Student: The target is a phage protein from bacteria, with this sequence: MTREEILALKPGKAFNVCVSEMIMGNRVVTDAIFGETEIYLSEHGETVFGRLQPYSEELTSARLVILKMADLGYTEASLWENEERPDVICRAALLTILDEQKGKKKRRSGAKLHIVK
The starting design is an 85-residue minibinder: SNKVRVVLPIEVREYFYKAVEEYEKKGVDKEELGEAIMKVAEKRARKGELEGLFRREEFESEEEVKEFDKKFAEEVVKEAVKELQ

Backbone model:
């Protein structure tokens, strides 16, 4: 996914699917009865499903993105704690993921590197 | 916020398909029923009534788990149909 594509995303289903798959690590499946659903492995080792979360549209769902990015080790997540626009949070998180994939941000365990050195 | 996120074991999904098919044959709109099902599941989650779906070690057999999942799906779909009427 390109930077231009991320910048063009609007709050809605396509944005939410992108967040679910690329950040949350879910498998998104269109279900004949339930519509778009998220499938993932729970903390208890069980495969579960639920409806696609409105990450780009609702702040409570976007805060799950902040928590996930922090769990993944992205210190940038702390910059978003006071942001109240769900789409802004989600876009910033996607761009952070994209920048790491292109090697623009080298995460050589900076804290570990500083501590050793 | 009082919003409840509903998640269900993947194994329950096929029992929903079977129960919904029975009502679809009677003219119930599948998409509307799917929405009603998730609302009923949310109400049950708020009451703590979904825990039995995740405590599988309390069952004596896999057949007992399947029977529980089937009964759960049938009860939720039946309740959801009533809410559409």

Tutor: The structures and changes in binding described here all come from computation, and none from measurement.

Student: The first step swaps phenylalanine 16 to tyrosine in the binder's first helix, where the ring lies against the target's Phe34. What happens?

Tutor: Predicted binding is much weaker, so the starting design remains the incumbent. Tyr16 still meets Phe34, but its hydroxyl may be costly to bury in a nonpolar spot. The binder's Asp69 also ends up near the target's Glu46, a possible repulsion.

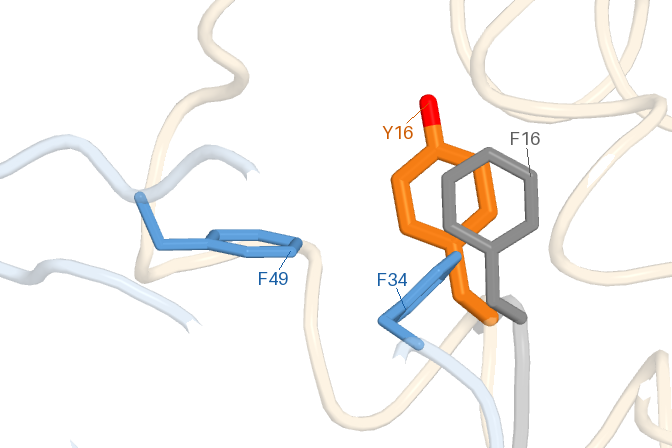
Phenylalanine 16 to tyrosine beside Phe34 and Phe49, with the old side chain gray, the new one orange and target residues blue. Only one of the repeated predictions is pictured each time, with dashes for its possible hydrogen bonds; some don't hold up in repeat predictions, and the text doesn't count them.

Student: Next come tyrosine 17 to histidine and, in the second helix, lysine 30 to leucine. Both old residues touch the target's loop residue Ile33, and Tyr17 also lies against Asp31 and hydrogen-bonds to it.

Tutor: The modelled interface improves, making this the incumbent. His17 keeps the hydrogen bond and the Ile33 contact, while Leu30 covers both Ala32 and Ile33. Elsewhere, the binder's Arg5 gains contact with the target's Gly50 and Arg51 backbone, and its Val7 leaves the target's Tyr40. Leucine plausibly suits that greasy loop better than lysine, though this step cannot divide the credit.

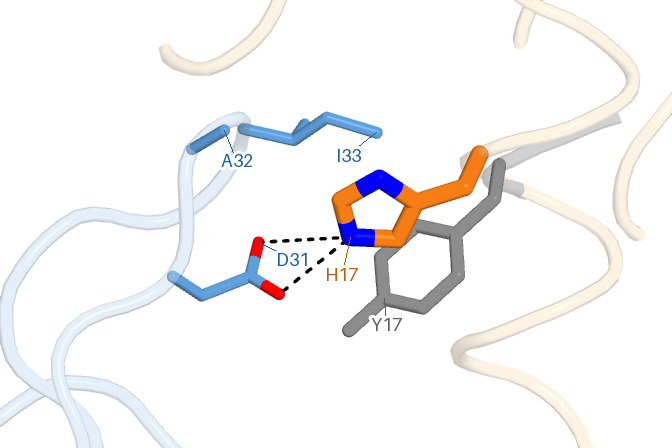
Tyrosine 17 to histidine, with the target's Asp31, Ala32 and Ile33.

Student: What about alanine 41 to leucine? That second-helix alanine has no steady contact with the target.

Tutor: Computed binding goes up, and Leu41 joins the incumbent. It only grazes the target's Phe34, so contacts explain little. The larger side chain may fill space at the edge of the interface or steady the binder's helices.

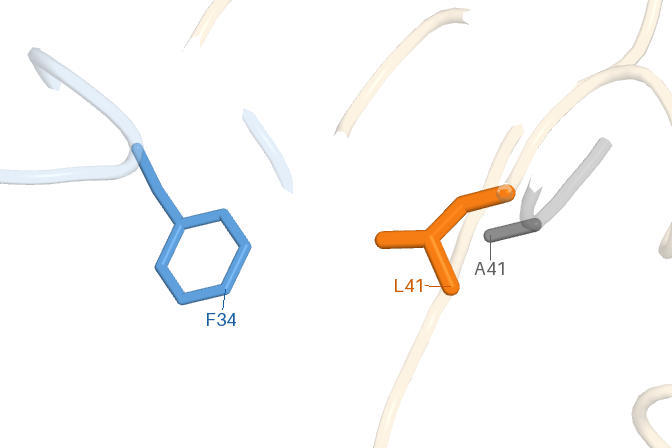
Alanine 41 to leucine, near the target's Phe34.

Student: And isoleucine 10 to leucine? In the first helix, Ile10 nestles among the target's strand residues Ile39, Thr47 and Phe49, with a backbone hydrogen bond to Thr47.

Tutor: Predicted binding is about the same, and the incumbent stays. Leu10 keeps all those contacts, while the binder's Arg13 and Phe54 reach the target's Phe34 and Glu46, respectively. Either branching pattern seems to fit this hydrophobic patch.

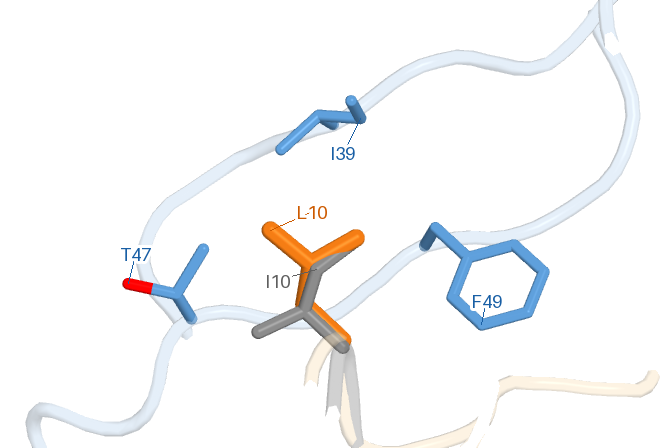
Isoleucine 10 to leucine, with the target's Ile39, Thr47 and Phe49.

Student: One helical turn along, Arg13 rests on the target's Phe49. How does arginine 13 to leucine fare?

Tutor: The modelled interface holds level, so the swap is not kept. Leu13 touches Phe34 as well as Phe49, and the binder's Ile37 also meets Phe34. Arginine's hydrocarbon stem probably already supplies the cover needed here.

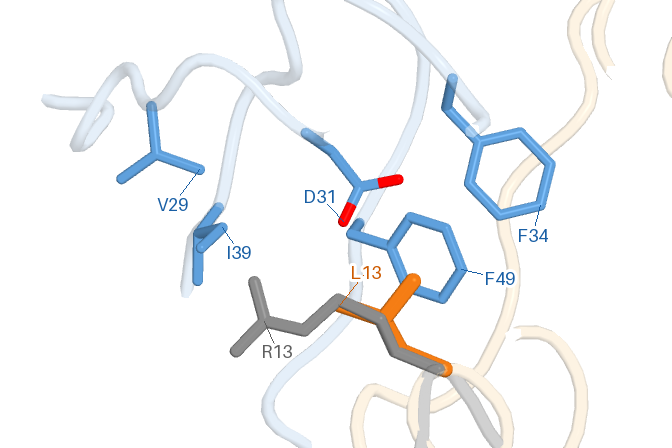
Arginine 13 to leucine, amid the target's Val29, Asp31, Phe34, Ile39 and Phe49.

Student: Suppose we swap histidine 17 to tyrosine, its original identity. His17 hydrogen-bonds to the target's Asp31 and touches Ile33.

Tutor: Computed binding hardly moves, and the incumbent keeps histidine. Tyr17 makes the same contacts and also leans on Asp31. Since the two rings appear interchangeable, the earlier paired gain probably owes more to Leu30.

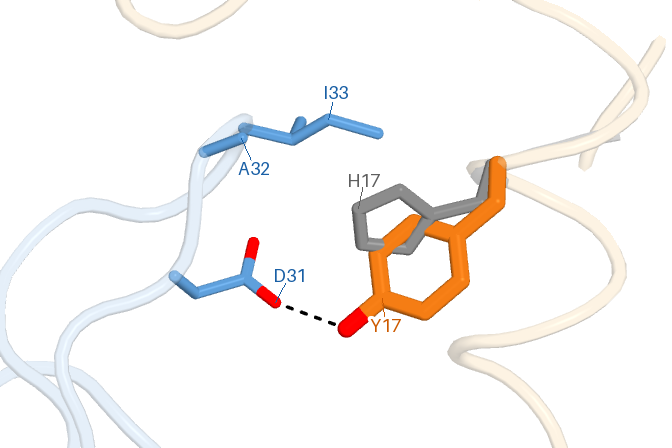
Histidine 17 to tyrosine, beside the target's Asp31, Ala32 and Ile33.

Student: What if isoleucine 10 to leucine and arginine 13 to leucine come together? Both old residues touch the target's Phe49, with Ile10 also against Ile39 and Thr47.

Tutor: The design is about as likely to bind, by the model, and the incumbent stands. Leu10 preserves the old contacts, while Leu13 and the binder's Ile37 add contact with the target's Phe34. The two swaps show no sign of reinforcing each other.

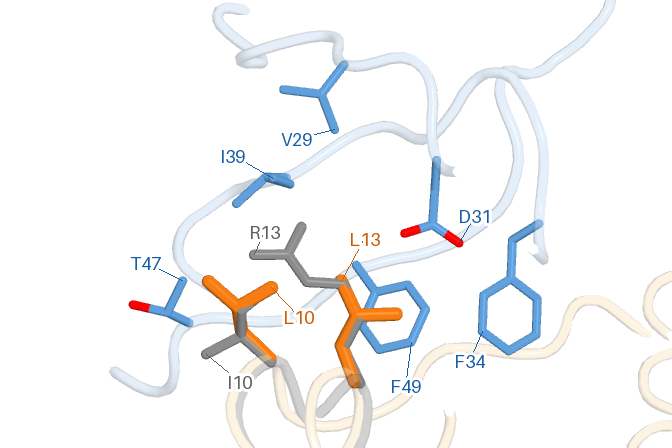
Isoleucine 10 to leucine and arginine 13 to leucine, with the target's Val29, Asp31, Phe34, Ile39, Thr47 and Phe49.

Student: In the second helix, Gly34 just brushes the target's Ile33 and Arg51. What does glycine 34 to serine do?

Tutor: It leaves predicted binding essentially unchanged and is set aside. Ser34 touches Ile33 and hydrogen-bonds to its backbone. However, the binder's Leu30 loses the target's Ala32, and its Glu35 loses a salt bridge to Arg51, so gains and losses may cancel.

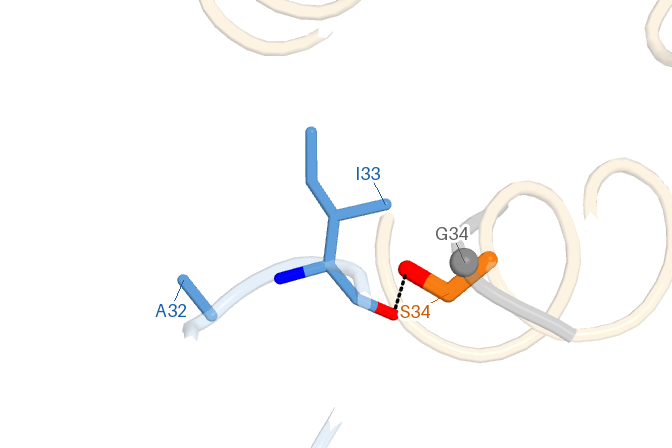
Glycine 34 to serine, by the target's Ala32 and Ile33.

Student: Then phenylalanine 16 to methionine, with methionine 38 to glutamate in the second helix. Both old residues contact the target's Phe34, and Met38 also lies along Arg51.

Tutor: The modelled interface deteriorates, and neither swap is kept. Met16 still touches Phe34, but Glu38 does not. This new glutamate forms a salt bridge with Arg51 while the binder's Glu35 loses its own. Thinner nonpolar cover on Phe34 is a plausible cause, and either swap could contribute.

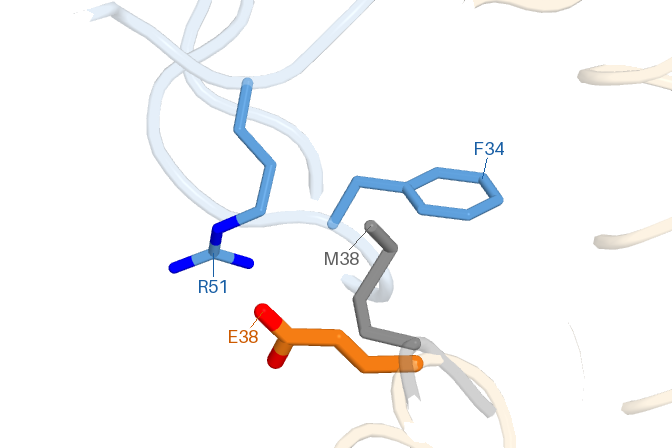
Methionine 38 to glutamate, with the target's Phe34 and Arg51.

Student: How about valine 7 to isoleucine, in the binder's early loop? Val7 sits against the target's Val48.

Tutor: There is no real change in computed binding, so valine stays. Ile7 meets the same Val48, and its extra carbon apparently finds nothing more to grip.

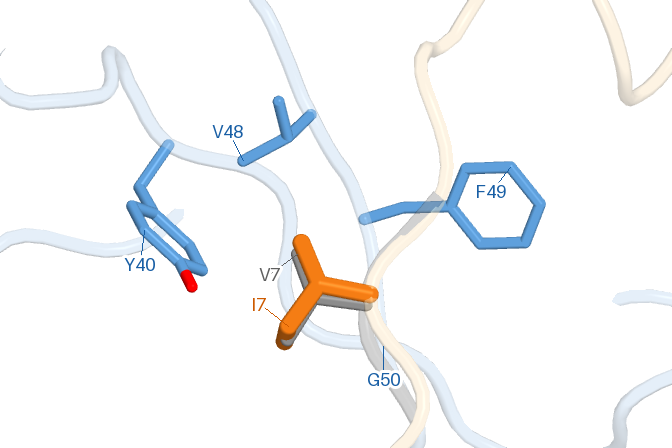
Valine 7 to isoleucine, near the target's Tyr40, Val48, Phe49 and Gly50.

Student: Now lysine 3 to leucine and phenylalanine 16 to glutamine. Lys3, in a loop, makes a salt bridge with the target's Glu58, and Phe16 lies on Phe34.

Tutor: Predicted binding is weaker, and the incumbent carries on. Leu3 gives up the bridge and only skims the target's Thr60, while Gln16 sets a polar amide against Phe34. Either could hurt, despite new contacts from the binder's Arg5 and His17 to the target's Gln53 and Asp31, respectively.

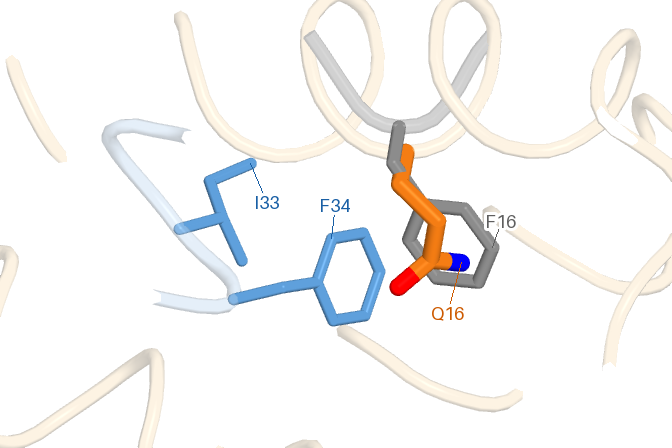
Phenylalanine 16 to glutamine, beside the target's Ile33 and Phe34.

Student: Val20, in the first helix, touches the target's Ile33. What comes of valine 20 to isoleucine?

Tutor: The modelled interface neither improves nor deteriorates, so the swap is dropped. Ile20 keeps that contact without adding a partner, suggesting that valine is already big enough.

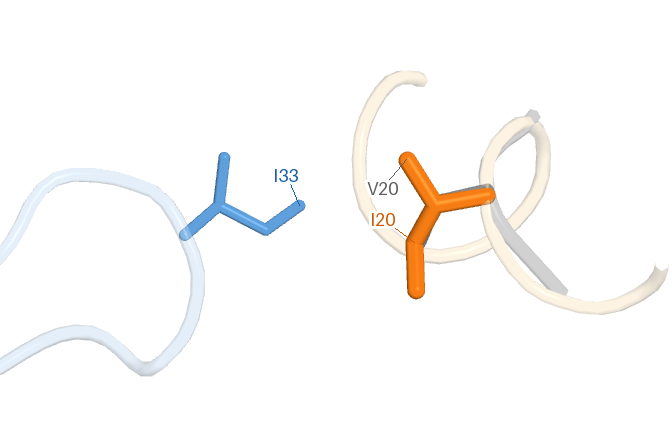
Valine 20 to isoleucine, against the target's Ile33.

Student: Take isoleucine 10 to lysine with phenylalanine 54 to aspartate. Ile10 contacts the target's Ile39, Thr47 and Phe49, while Phe54, in the third helix, lightly touches Glu46 and Val48.

Tutor: Computed binding goes down, and the incumbent is retained. Lys10 keeps Thr47 and the backbone bond, but loses Ile39 and Phe49 and brings its positive charge near the target's Arg27. Asp54 has no lasting target contact. Lost packing and repulsion are likely reasons, though removing Phe54 might also unsettle the binder's fold.

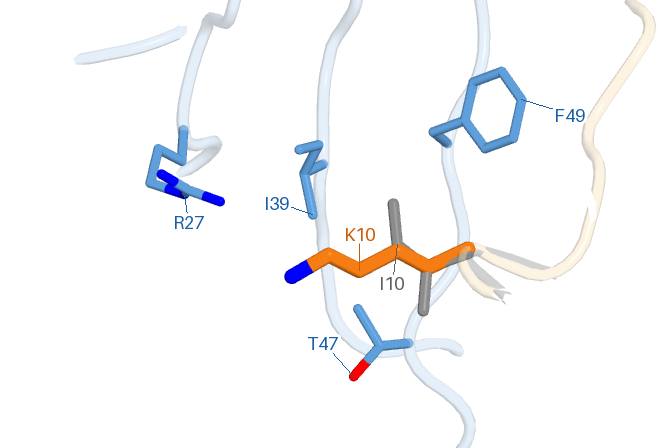
Isoleucine 10 to lysine, with the target's Arg27, Ile39, Thr47 and Phe49.

Student: What about histidine 17 to arginine plus glycine 34 to serine? His17 bonds to the target's Asp31 and touches Ile33, while Gly34 grazes Ile33 and Arg51.

Tutor: Predicted binding stays comparable, and neither is adopted. Arg17 loses the Asp31 bond and scarcely reaches Ile33. Ser34 again bonds to the Ile33 backbone, with the same losses at the binder's Leu30 and Glu35. Serine alone is also neutral, so the Asp31 bond looks dispensable.

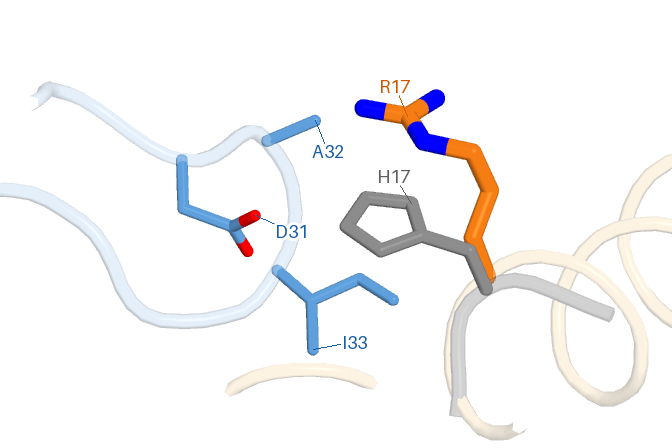
Histidine 17 to arginine, near the target's Asp31, Ala32 and Ile33.

Student: And glycine 34 to proline, at that same faint contact with the target's Ile33 and Arg51?

Tutor: By the model, binding is no more or less likely, so glycine remains. Pro34 rests against Ile33, while the binder's Leu30 loses the target's Ala32. Proline often disrupts helices, but this position seems to accommodate it.

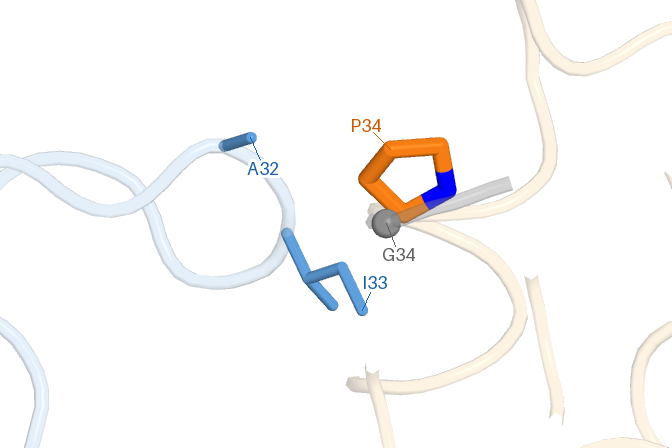
Glycine 34 to proline, beside the target's Ala32 and Ile33.

Student: Next are leucine 8 to isoleucine and isoleucine 10 to alanine. Leu8, in the early loop, touches the target's Phe49 and shares a backbone hydrogen bond with it. Ile10 fills the Ile39, Thr47 and Phe49 patch.

Tutor: This design is less likely to bind, by the model, and is discarded. Both backbone bonds survive, and Ile8 still touches Phe49. Ala10 meets Thr47 and Val48 but falls short of Ile39 and Phe49. That gap is the likelier cause, although the pairing leaves it unproven.

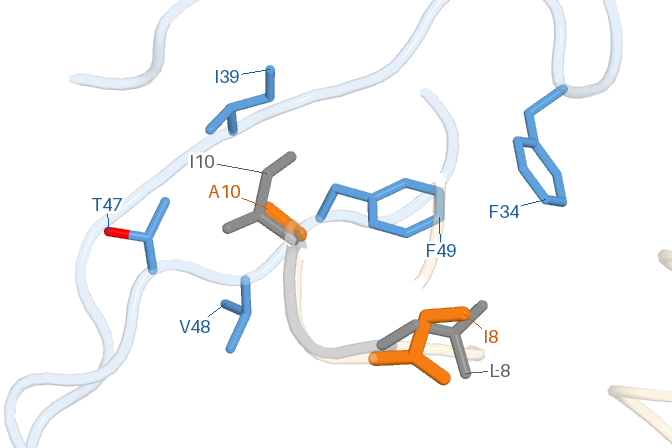
Leucine 8 to isoleucine and isoleucine 10 to alanine, with the target's Phe34, Ile39, Thr47, Val48 and Phe49.

Student: How do glutamate 21 to alanine and glycine 34 to alanine fare? Glu21, in the first helix, has no steady target contact, and Gly34 skims the target's Ile33 and Arg51.

Tutor: Computed binding holds steady, as does the incumbent. Ala21 stays clear of the target, and Ala34 touches Ile33. The binder's Leu30 again loses Ala32, and its Glu35 loses Arg51, so this looks like another even trade.

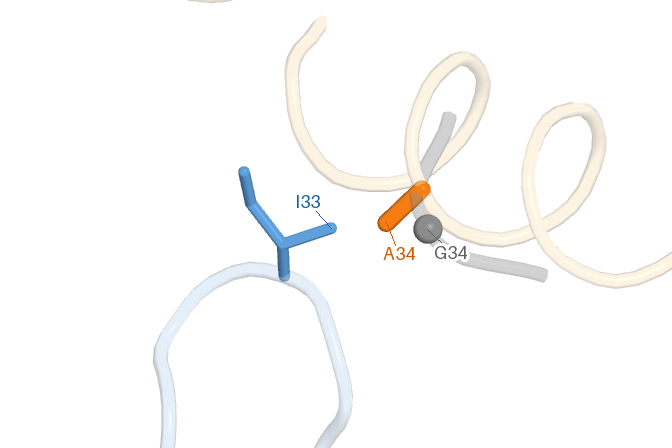
Glycine 34 to alanine, next to the target's Ile33.

Student: Consider arginine 5 to tyrosine with leucine 41 to phenylalanine. From its loop, Arg5 forms a salt bridge with the target's Glu38, hydrogen-bonds to the Arg51 backbone and touches Gly50 and Gln53. Leu41 brushes Phe34.

Tutor: The modelled interface deteriorates, so both swaps are left behind. Tyr5 lies against the target's Gln53 and Pro54 and hydrogen-bonds to Glu58, while Phe41 makes fuller contact with Phe34. Losing arginine's salt bridge and backbone bond may outweigh those gains, but the bulkier Phe41 could share the blame.

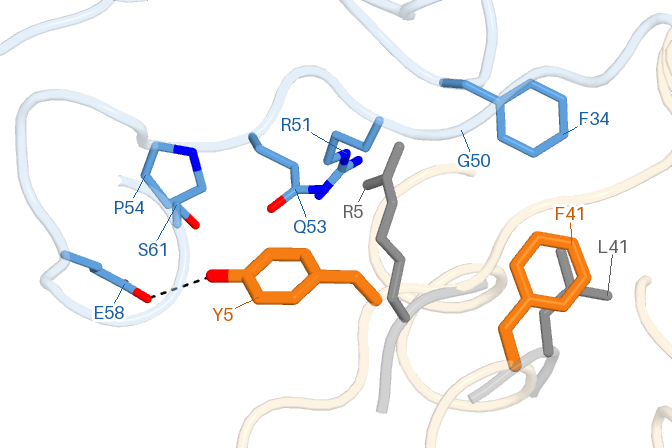
Arginine 5 to tyrosine and leucine 41 to phenylalanine, with the target's Phe34, Gly50, Arg51, Gln53, Pro54, Glu58 and Ser61.

Student: Which design comes out best overall?

Tutor: The one carrying tyrosine 17 to histidine, lysine 30 to leucine and alanine 41 to leucine. Its predicted binding is much stronger than the starting design's, and its interface is modelled with confidence. The sequence is: SNKVRVVLPIEVREYFHKAVEEYEKKGVDLEELGEAIMKVLEKRARKGELEGLFRREEFESEEEVKEFDKKFAEEVVKEAVKELQ

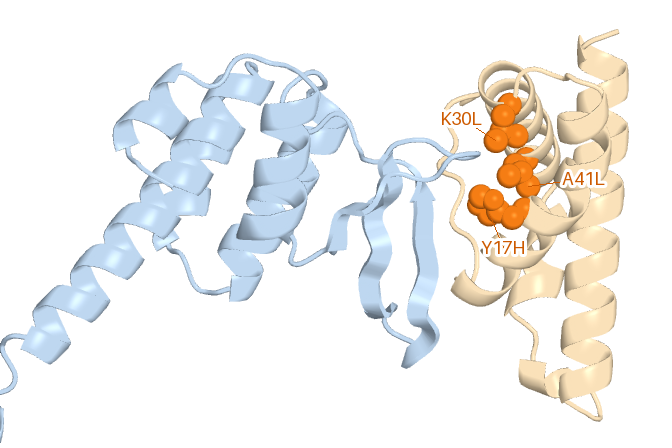
The whole final complex, with the target pale blue, the binder pale orange and the side chains that differ from the start as orange spheres.

Student: So what does this target want from a binder?

Tutor: The predictions favor nonpolar cover on two neighboring surfaces. On the target's strands, binder residues 8 and 10 make backbone hydrogen bonds to Phe49 and Thr47, and position 10 suits isoleucine or leucine, which reach Ile39 and Phe49. Around the target's Ile33 and Phe34 loop, the favored binder residues are Phe16, Leu30, Met38 and Leu41, with valine or isoleucine at 20.

Nearby, the binder's Lys3, Arg5, Glu35 and Arg56 pair with the target's Glu58, Glu38, Arg51 and Glu46, respectively. Lys3 and Arg5 look worth keeping, though neither is tested alone, while the Glu35 bridge can be traded away. Binder positions 7, 13, 17 and 34 tolerate the alternatives tried, but extra contacts there bring no predicted gain.

The clearest thing to avoid is tyrosine at 16. With less certainty, because they come from paired swaps, the predictions also disfavor methionine or glutamine at 16, lysine or alanine at 10, and glutamate at 38.